Scientist: The target is a bacterial glycosidase.

Target sequence: MLTGLLSGCVDGNSPSGSQEGVVKADPRYSECNLPDVNERGPIAAGLYISGTLPEGYWLMKPERKMHYKGDGIYQLIYSEKAGAVTMQFATMNWNPQFTVTGLELPLNQAKTLKKGGMDKNTKVVIPADGKYVWTIQIGPDKKAIAAMVAPCK

Starting binder: MSEKEKEILKYFRFKIKAKNGSIHEVYQPFPPYDPKTKKTKVSHPIDPELAKLMKQPLDEKEFLKKAKKLVEKGGFKVLSVEPEEEIIED

Predicted structure:
């Protein structure tokens, strides 16, 4: 451990929540130019991002409805303000609702999801004002596969 | 094949005013409680009062009064409410 370069010393004191559920991101998760498709996704009611957002605290806002991009991928591109938010992905009636494994979603990192609910909120830290893409992928069995937040270029 | 059951999502479209004066449109689902199954379909993840409201069989007027209070607890003024329906196919 003193030399620190024995290939495995990368994780001296990382919070366990920030590494739980990490998966390989599909390259599409960070793309901000994917076209909409003319079909409903596996969650026919659509999915929203809801949480401690500056303009709509835990309410379902039309502008927070994600767009279906095919292959189970839902995305929302939004101009976010810097700061921490606490959120979940959900249908308008919160059925289903999803939270990220470990309850923390660092930017540019794809993570698996769990069933959401009371006290099961995902923390996201937006480092700077700007446009971000929020992604969740739902499998054909309607289970959540992965989610990611990335800055748009 | 039994006829595919179409779920109708009833909700209210609220026009609200934030403290900074901006005006927003938000959706509040009408109570999802199903008296035939005696189940609710959803709970709100952070507001236990909203979760309780959505599990109770309330008439529309009583629901609107309580839902308005929850929106105002979030720091908004309710300017108008319009009922809506959406067909959900699973």
């Amino acid at each position: 451990m003193l030399t620190g370069l024995l290939s495995g010393c990368v994780d001296g004191n990382s919070p366990s929540g920030s590494q739980e559920g990490v998966v390989k991101a599909d390259p599409r998760y960070s793309e901000c130019n994917l076209p909409d498709v003319n079909e409903r996704g596996p969650i026919a009611a659509g999915l929203y991002i809801s949480g401690t957002l500056p303009e709509g605290y835990w309410l379902m806002k039309p502008e927070r409805k994600m767009h279906y991009k095919g292959d189970g991928i839902y995305q929302l591109i939004y101009s976010e303000k810097a700061g921490a938010v606490t959120m979940q992905f959900a249908t308008m009636n919160w059925n289903p609702q999803f939270t990220v494994t470990g309850l923390e979603l660092p930017l540019n990192q794809a993570k698996t999801l769990k069933k959401g609910g009371m006290d099961k909120n995902t923390k996201v830290v937006i480092p700077a004002d700007g446009k971000y893409v929020w992604t969740i992928q739902i499998g054909p069995d309607k289970k959540a596969i992965a989610a990611m937040v990335a800055p748009c270029k | 094949m039994s006829e595919k059951e179409k779920e109708i999502l009833k909700y209210f479209r609220f026009k609200i005013k934030a403290k900074n004066g901006s005006i927003h449109e938000v959706y509040q689902p009408f109570p999802p409680y199903d008296p035939k199954t005696k189940k609710t379909k959803v709970s709100h993840p952070i507001d236990p009062e909203l979760a309780k409201l959505m599990k109770q069989p309330l008439d529309e007027k009583e629901f609107l009064k309580k839902a308005k209070k929850l929106v105002e607890k979030g720091g908004f003024k309710v300017l108008s409410v319009e009922p809506e329906e959406e067909i959900i196919e699973d």

Colleague: Every structure and binding effect here is a computational prediction, not a measurement.

Scientist: In the first trial, does p.Tyr27Met+p.Ile46Pro make the binder attach better?

Colleague: Yes, it is predicted to attach far better. On the binder's second strand, Met27 keeps tyrosine's contacts with target Tyr48, Pro62 and Met92 and its backbone hydrogen bond to Met60, while adding packing against Met60. In a binder loop, Pro46 reaches target Trp58, Gln88 and Trp94, where isoleucine meets only Trp58. Flexible methionine and compact proline may both fit more closely, but their contributions cannot be separated. This variant becomes the template, the design that subsequent substitutions build on.

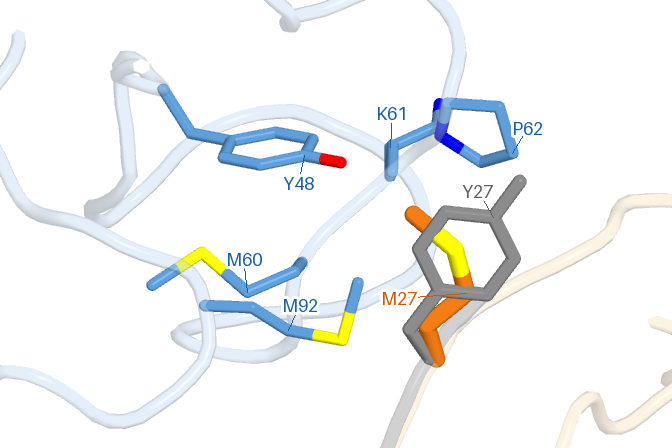
The p.Tyr27Met substitution, old side chain gray and new orange, with target Tyr48, Met60, Lys61, Pro62 and Met92 in blue. Throughout, dashed lines are the polar contacts of just the one model drawn; the discussion ignores those that don't recur across predictions.

Scientist: Does p.Pro29Ile reduce affinity?

Colleague: No, predicted affinity stays about the same. Either side chain on the second strand rests against target Met92 and Asn93, suggesting that proline's ring is dispensable here. The template keeps Pro29.

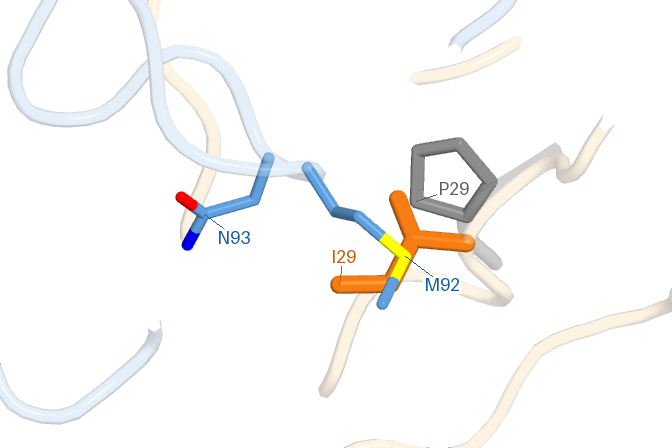
The p.Pro29Ile substitution beside target Met92 and Asn93.

Scientist: If the binder carries p.Gln28Ile, does binding get stronger?

Colleague: Yes, modelled binding strengthens. Glutamine at this second-strand position only grazes target Leu59, whereas isoleucine packs against it, plausibly a better match between two hydrophobic side chains. Binder Met27 also reaches target Lys61, and binder Ser43 gains hydrogen bonds to target Asn93 and Gln97. Ile28 joins the template.

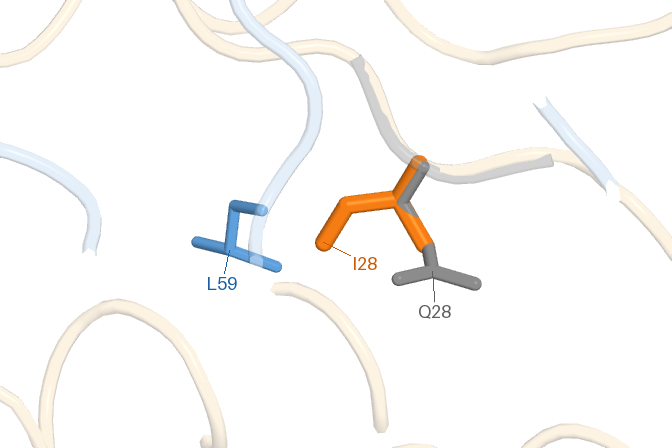
The p.Gln28Ile substitution beside target Leu59.

Scientist: True or false: p.Pro46Tyr boosts affinity.

Colleague: False; predicted affinity goes down. Tyrosine retains the loop's contact with target Trp58 but gives up Gln88 and Trp94. Binder Ser43 also loses its hold on target Asn93 and Trp94. The large ring probably cannot sit where proline does without disturbing the loop, so Pro46 stays.

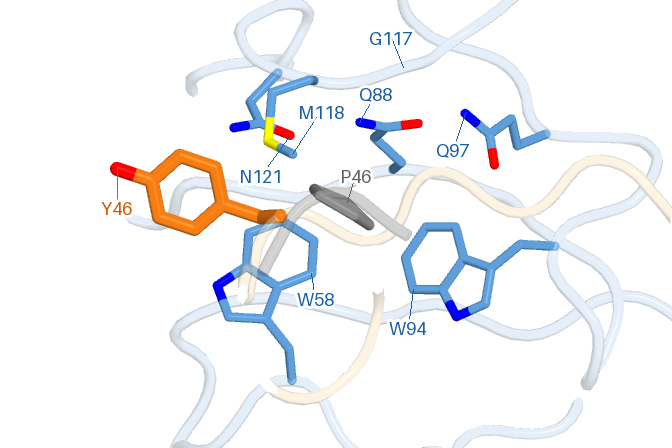
The p.Pro46Tyr substitution among target residues including Trp58, Gln88 and Trp94.

Scientist: Up, down or flat: binding after p.Ser43Thr+p.Pro45Arg?

Colleague: Down, in the prediction. In the binder's loop, Ser43 hydrogen-bonds to target Asn93, Trp94 and Gln97, whereas threonine merely brushes Gln97. Position 45 trades target Trp94 for Met118, and binder Pro46 loses target Gln88 and Trp94. Added bulk may dislodge the loop, though neither substitution can be blamed alone. Neither is kept.

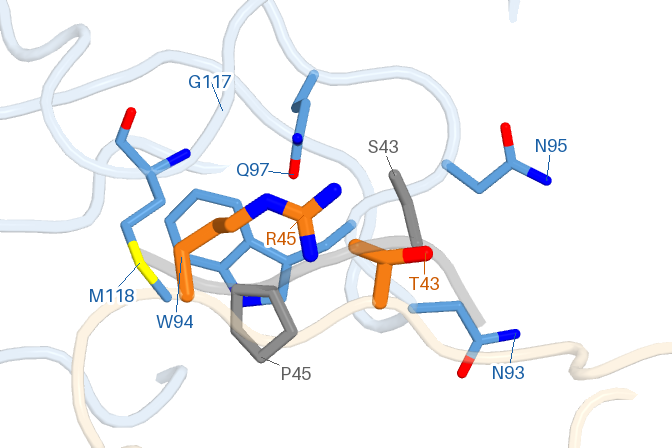
The p.Ser43Thr+p.Pro45Arg substitutions near target Asn93, Trp94, Asn95, Gln97 and Met118.

Scientist: Does the p.His24Leu variant bind less or more avidly than the template?

Colleague: About equally avidly, as computed. Both second-strand residues lie against target Glu55, so histidine's polar ring seems unnecessary there. Binder Ser43 loses its hydrogen bonds to target Asn93 and Gln97 without evident cost. The template is unchanged.

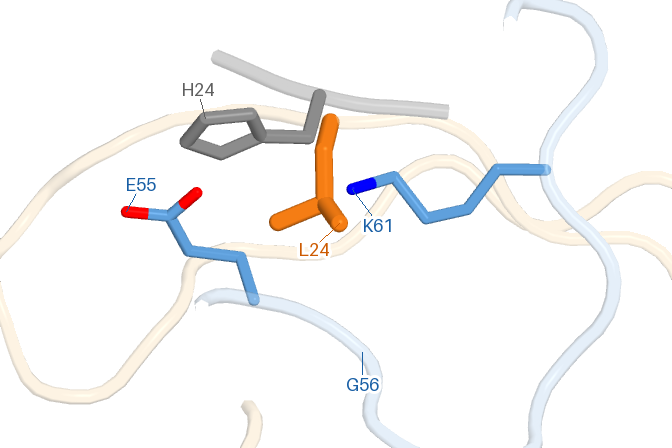
The p.His24Leu substitution with target Glu55, Gly56 and Lys61.

Scientist: After p.Glu25Ser+p.Phe76Asp, does the binder attach better?

Colleague: No, it is expected to attach about as before. Serine preserves the second strand's contact with target Pro62. At binder loop position 76, packing against target Glu55 and Gly56 gives way to a hydrogen bond with the Gly56 backbone, possibly an even exchange. Neither substitution is carried forward.

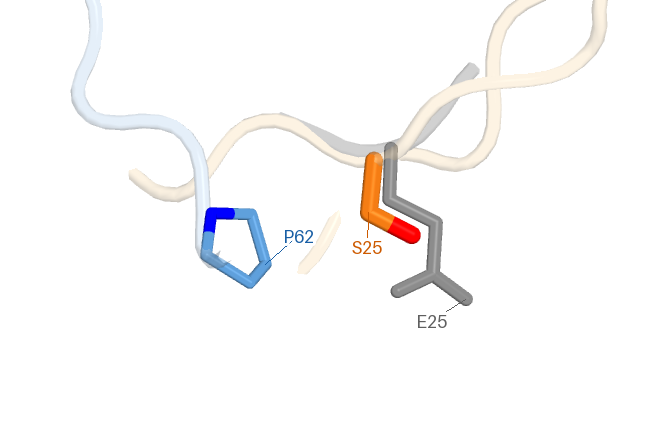
The p.Glu25Ser substitution beside target Pro62.

Scientist: Does p.Val42Leu+p.Ser43Ala reduce affinity?

Colleague: No, it leaves predicted affinity roughly as is. In the binder's loop, leucine loses valine's contact with target Asn93. Alanine lacks serine's hydrogen bonds but nestles against target Asn93 and Trp94. Small size may therefore matter more than a hydroxyl at position 43. The template stays.

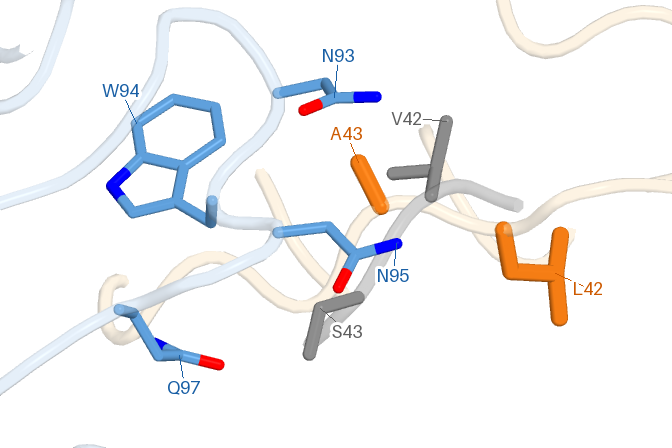
The p.Val42Leu+p.Ser43Ala substitutions with target Asn93, Trp94, Asn95 and Gln97.

Scientist: With p.Tyr11Phe+p.Arg13Lys, does binding get stronger?

Colleague: No, modelled binding stays about the same. Both substitutions are conservative and sit on the binder's first strand. Phenylalanine meets target Met92 as tyrosine does, suggesting the ring suffices, while lysine, like arginine, scarcely reaches target Pro62. Neither is adopted.

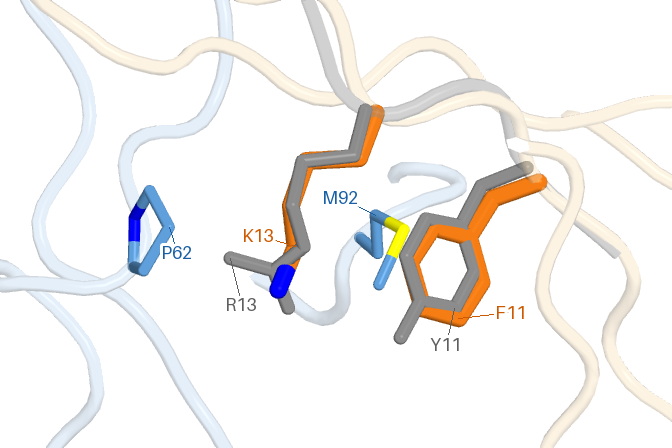
The p.Tyr11Phe+p.Arg13Lys substitutions with target Pro62 and Met92.

Scientist: True or false: p.Pro46Phe+p.Glu62Ser raises affinity.

Colleague: False; computed affinity falls. Phenylalanine keeps target Trp58 and adds Leu59 but loses Gln88 and Trp94, and binder Ser43 sheds contacts too. Binder position 62, in the second helix, has no lasting target contact either way. The resemblance to p.Pro46Tyr points to aromatic bulk in the loop as the likely cause, although this trial does not isolate it. Both are dropped.

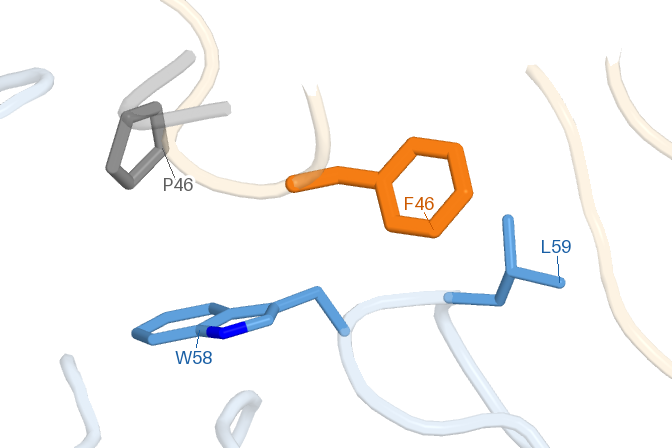
The p.Pro46Phe substitution near target Trp58 and Leu59, with the old binder overlaid on the new pose.

Scientist: Is binding up, down or flat after p.Lys41Ala+p.Leu50Lys?

Colleague: Flat, by prediction. Binder loop position 41 only skims the target with either residue. In the first helix, Lys50 keeps leucine's contacts with target Trp58 and Leu59, loses Trp94 and hydrogen-bonds to the Tyr57 backbone. Lysine's long hydrocarbon stem may stand in for leucine. The template is retained.

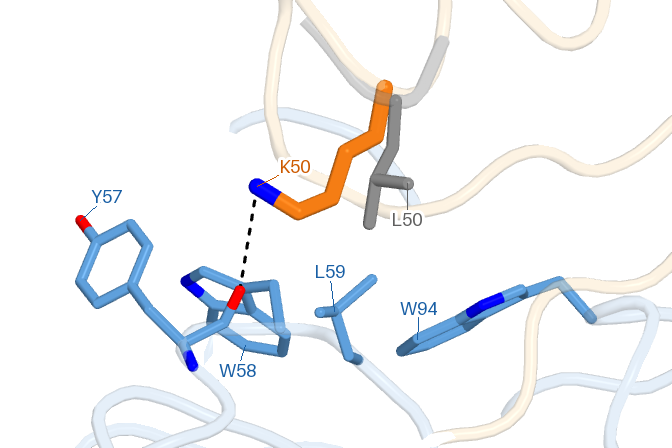
The p.Leu50Lys substitution with target Tyr57, Trp58, Leu59 and Trp94.

Scientist: Does p.Glu25Asp+p.Val42Met bind less or more avidly than the template?

Colleague: About equally, the prediction says. The shorter acid on the second strand still touches target Pro62, and the longer loop residue still touches target Asn93. Neither contact seems sensitive to side-chain length, and the template stands.

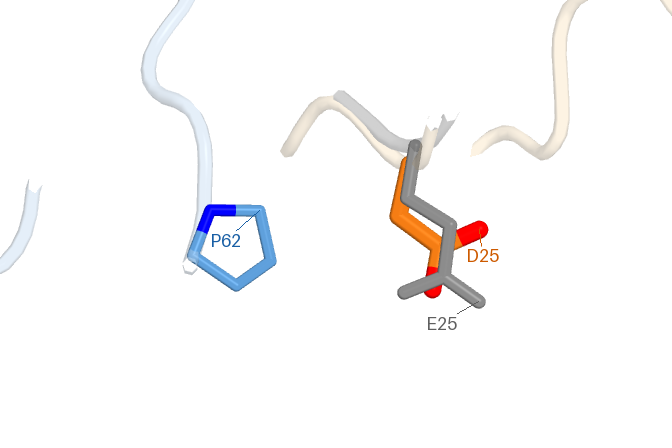
The p.Glu25Asp substitution beside target Pro62.

Scientist: Does the binder attach better after p.Pro45Ala?

Colleague: No, predicted attachment is much as before. Alanine lies against target Trp94 just as proline does, so a small side chain appears sufficient at this loop position. Binder Ser43 again loses its bonds to target Asn93 and Gln97 with little consequence. Pro45 remains.

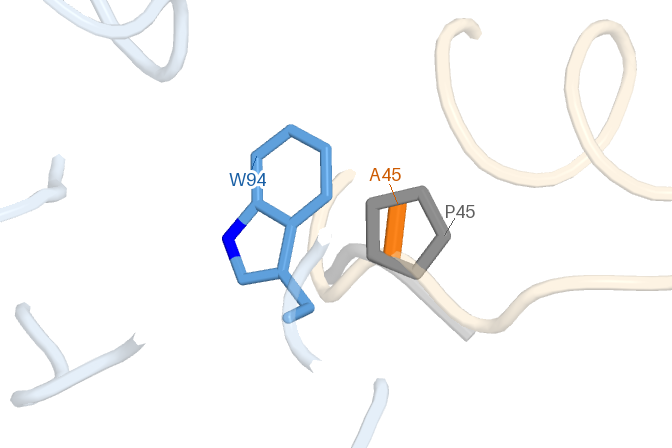
The p.Pro45Ala substitution beside target Trp94.

Scientist: Does p.Val26Trp+p.Met27Trp reduce affinity?

Colleague: Yes, it greatly reduces predicted affinity. Binder Trp26 adds target Tyr57 and Lys61 to valine's contact with Leu59. Binder Trp27 keeps the backbone bond to target Met60 but loses methionine's packing against Met60 and Lys61. Adjacent bulky rings may crowd the second strand against the target, although the contacts alone do not explain so large a drop. Neither is kept.

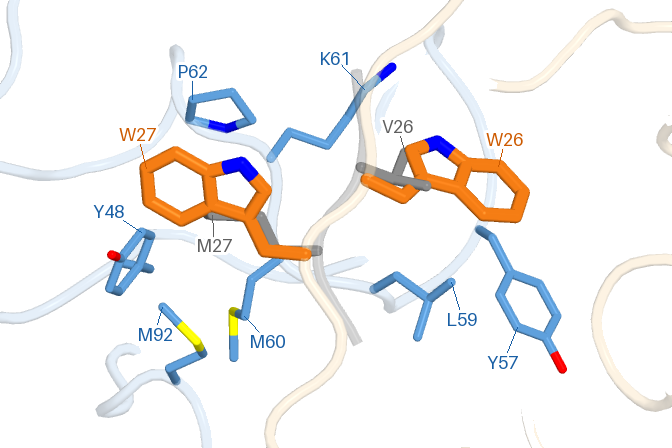
The p.Val26Trp+p.Met27Trp substitutions among target Tyr48, Tyr57, Leu59, Met60, Lys61, Pro62 and Met92.

Scientist: If the binder carries p.Asp47Val+p.Gly74Arg, does binding strengthen?

Colleague: Yes, it is predicted to strengthen. In the loop, valine keeps aspartate's contact with target Trp58, and a nonpolar side chain may suit that ring better than a charged one. In the second helix, where glycine makes no stable contact, arginine extends to target Leu59 and hydrogen-bonds to the Tyr57 backbone. Either or both could account for the gain, and both enter the template.

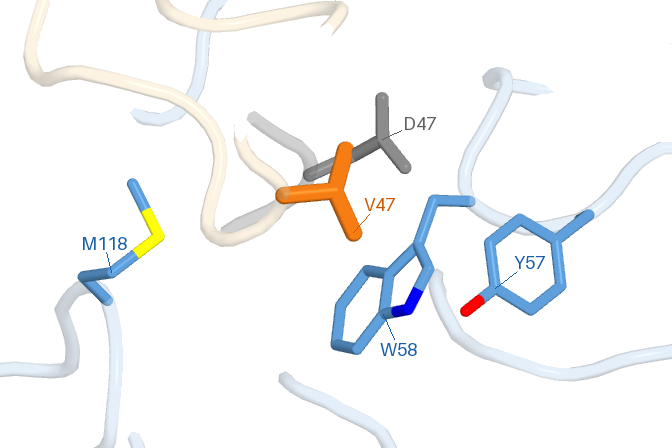
The p.Asp47Val substitution with target Tyr57, Trp58 and Met118.

Scientist: Which design ranks best overall?

Colleague: The one carrying p.Tyr27Met+p.Gln28Ile+p.Ile46Pro+p.Asp47Val+p.Gly74Arg. It is predicted to bind far better than the starting binder, and its interface is modelled with confidence.

Its sequence: MSEKEKEILKYFRFKIKAKNGSIHEVMIPFPPYDPKTKKTKVSHPPVPELAKLMKQPLDEKEFLKKAKKLVEKRGFKVLSVEPEEEIIED

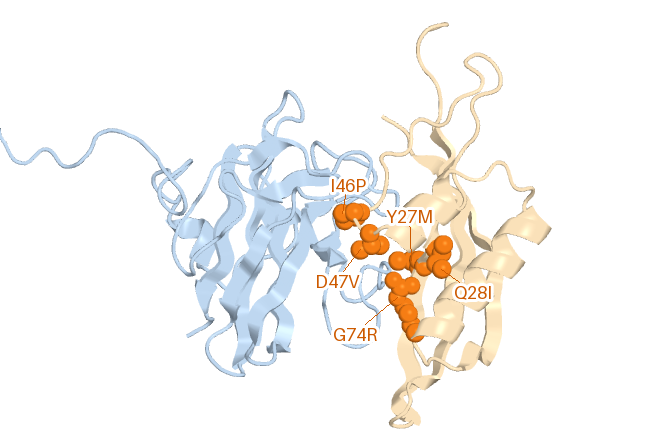
The whole final complex, target pale blue and binder pale orange, with side chains that differ from the start as orange spheres.

Scientist: What does this target want from a binder?

Colleague: The predictions favor two main gripping surfaces. One is the binder's second strand, joined backbone to backbone with target Met60. It benefits from hydrophobic Ile28 against target Leu59, the only gain traced to a single substitution, and appears suited to flexible Met27 among target Tyr48, Met60 and Met92.

The other is the binder loop spanning target Trp58 and Trp94. The favored version has small residues at 43 and 45, compact proline at 46 and nonpolar valine at 47, accompanied by Arg74 reaching from the second helix to the target's Tyr57 backbone. Binder positions 11, 24, 25, 29, 42, 50 and 76 also meet the target but tolerate the alternatives tried.

The predictions disfavor aromatic rings at binder position 46, tryptophans together at 26 and 27, and threonine at 43 combined with arginine at 45. Close fit seems to count for more here than added bulk or any single hydrogen bond from binder Ser43.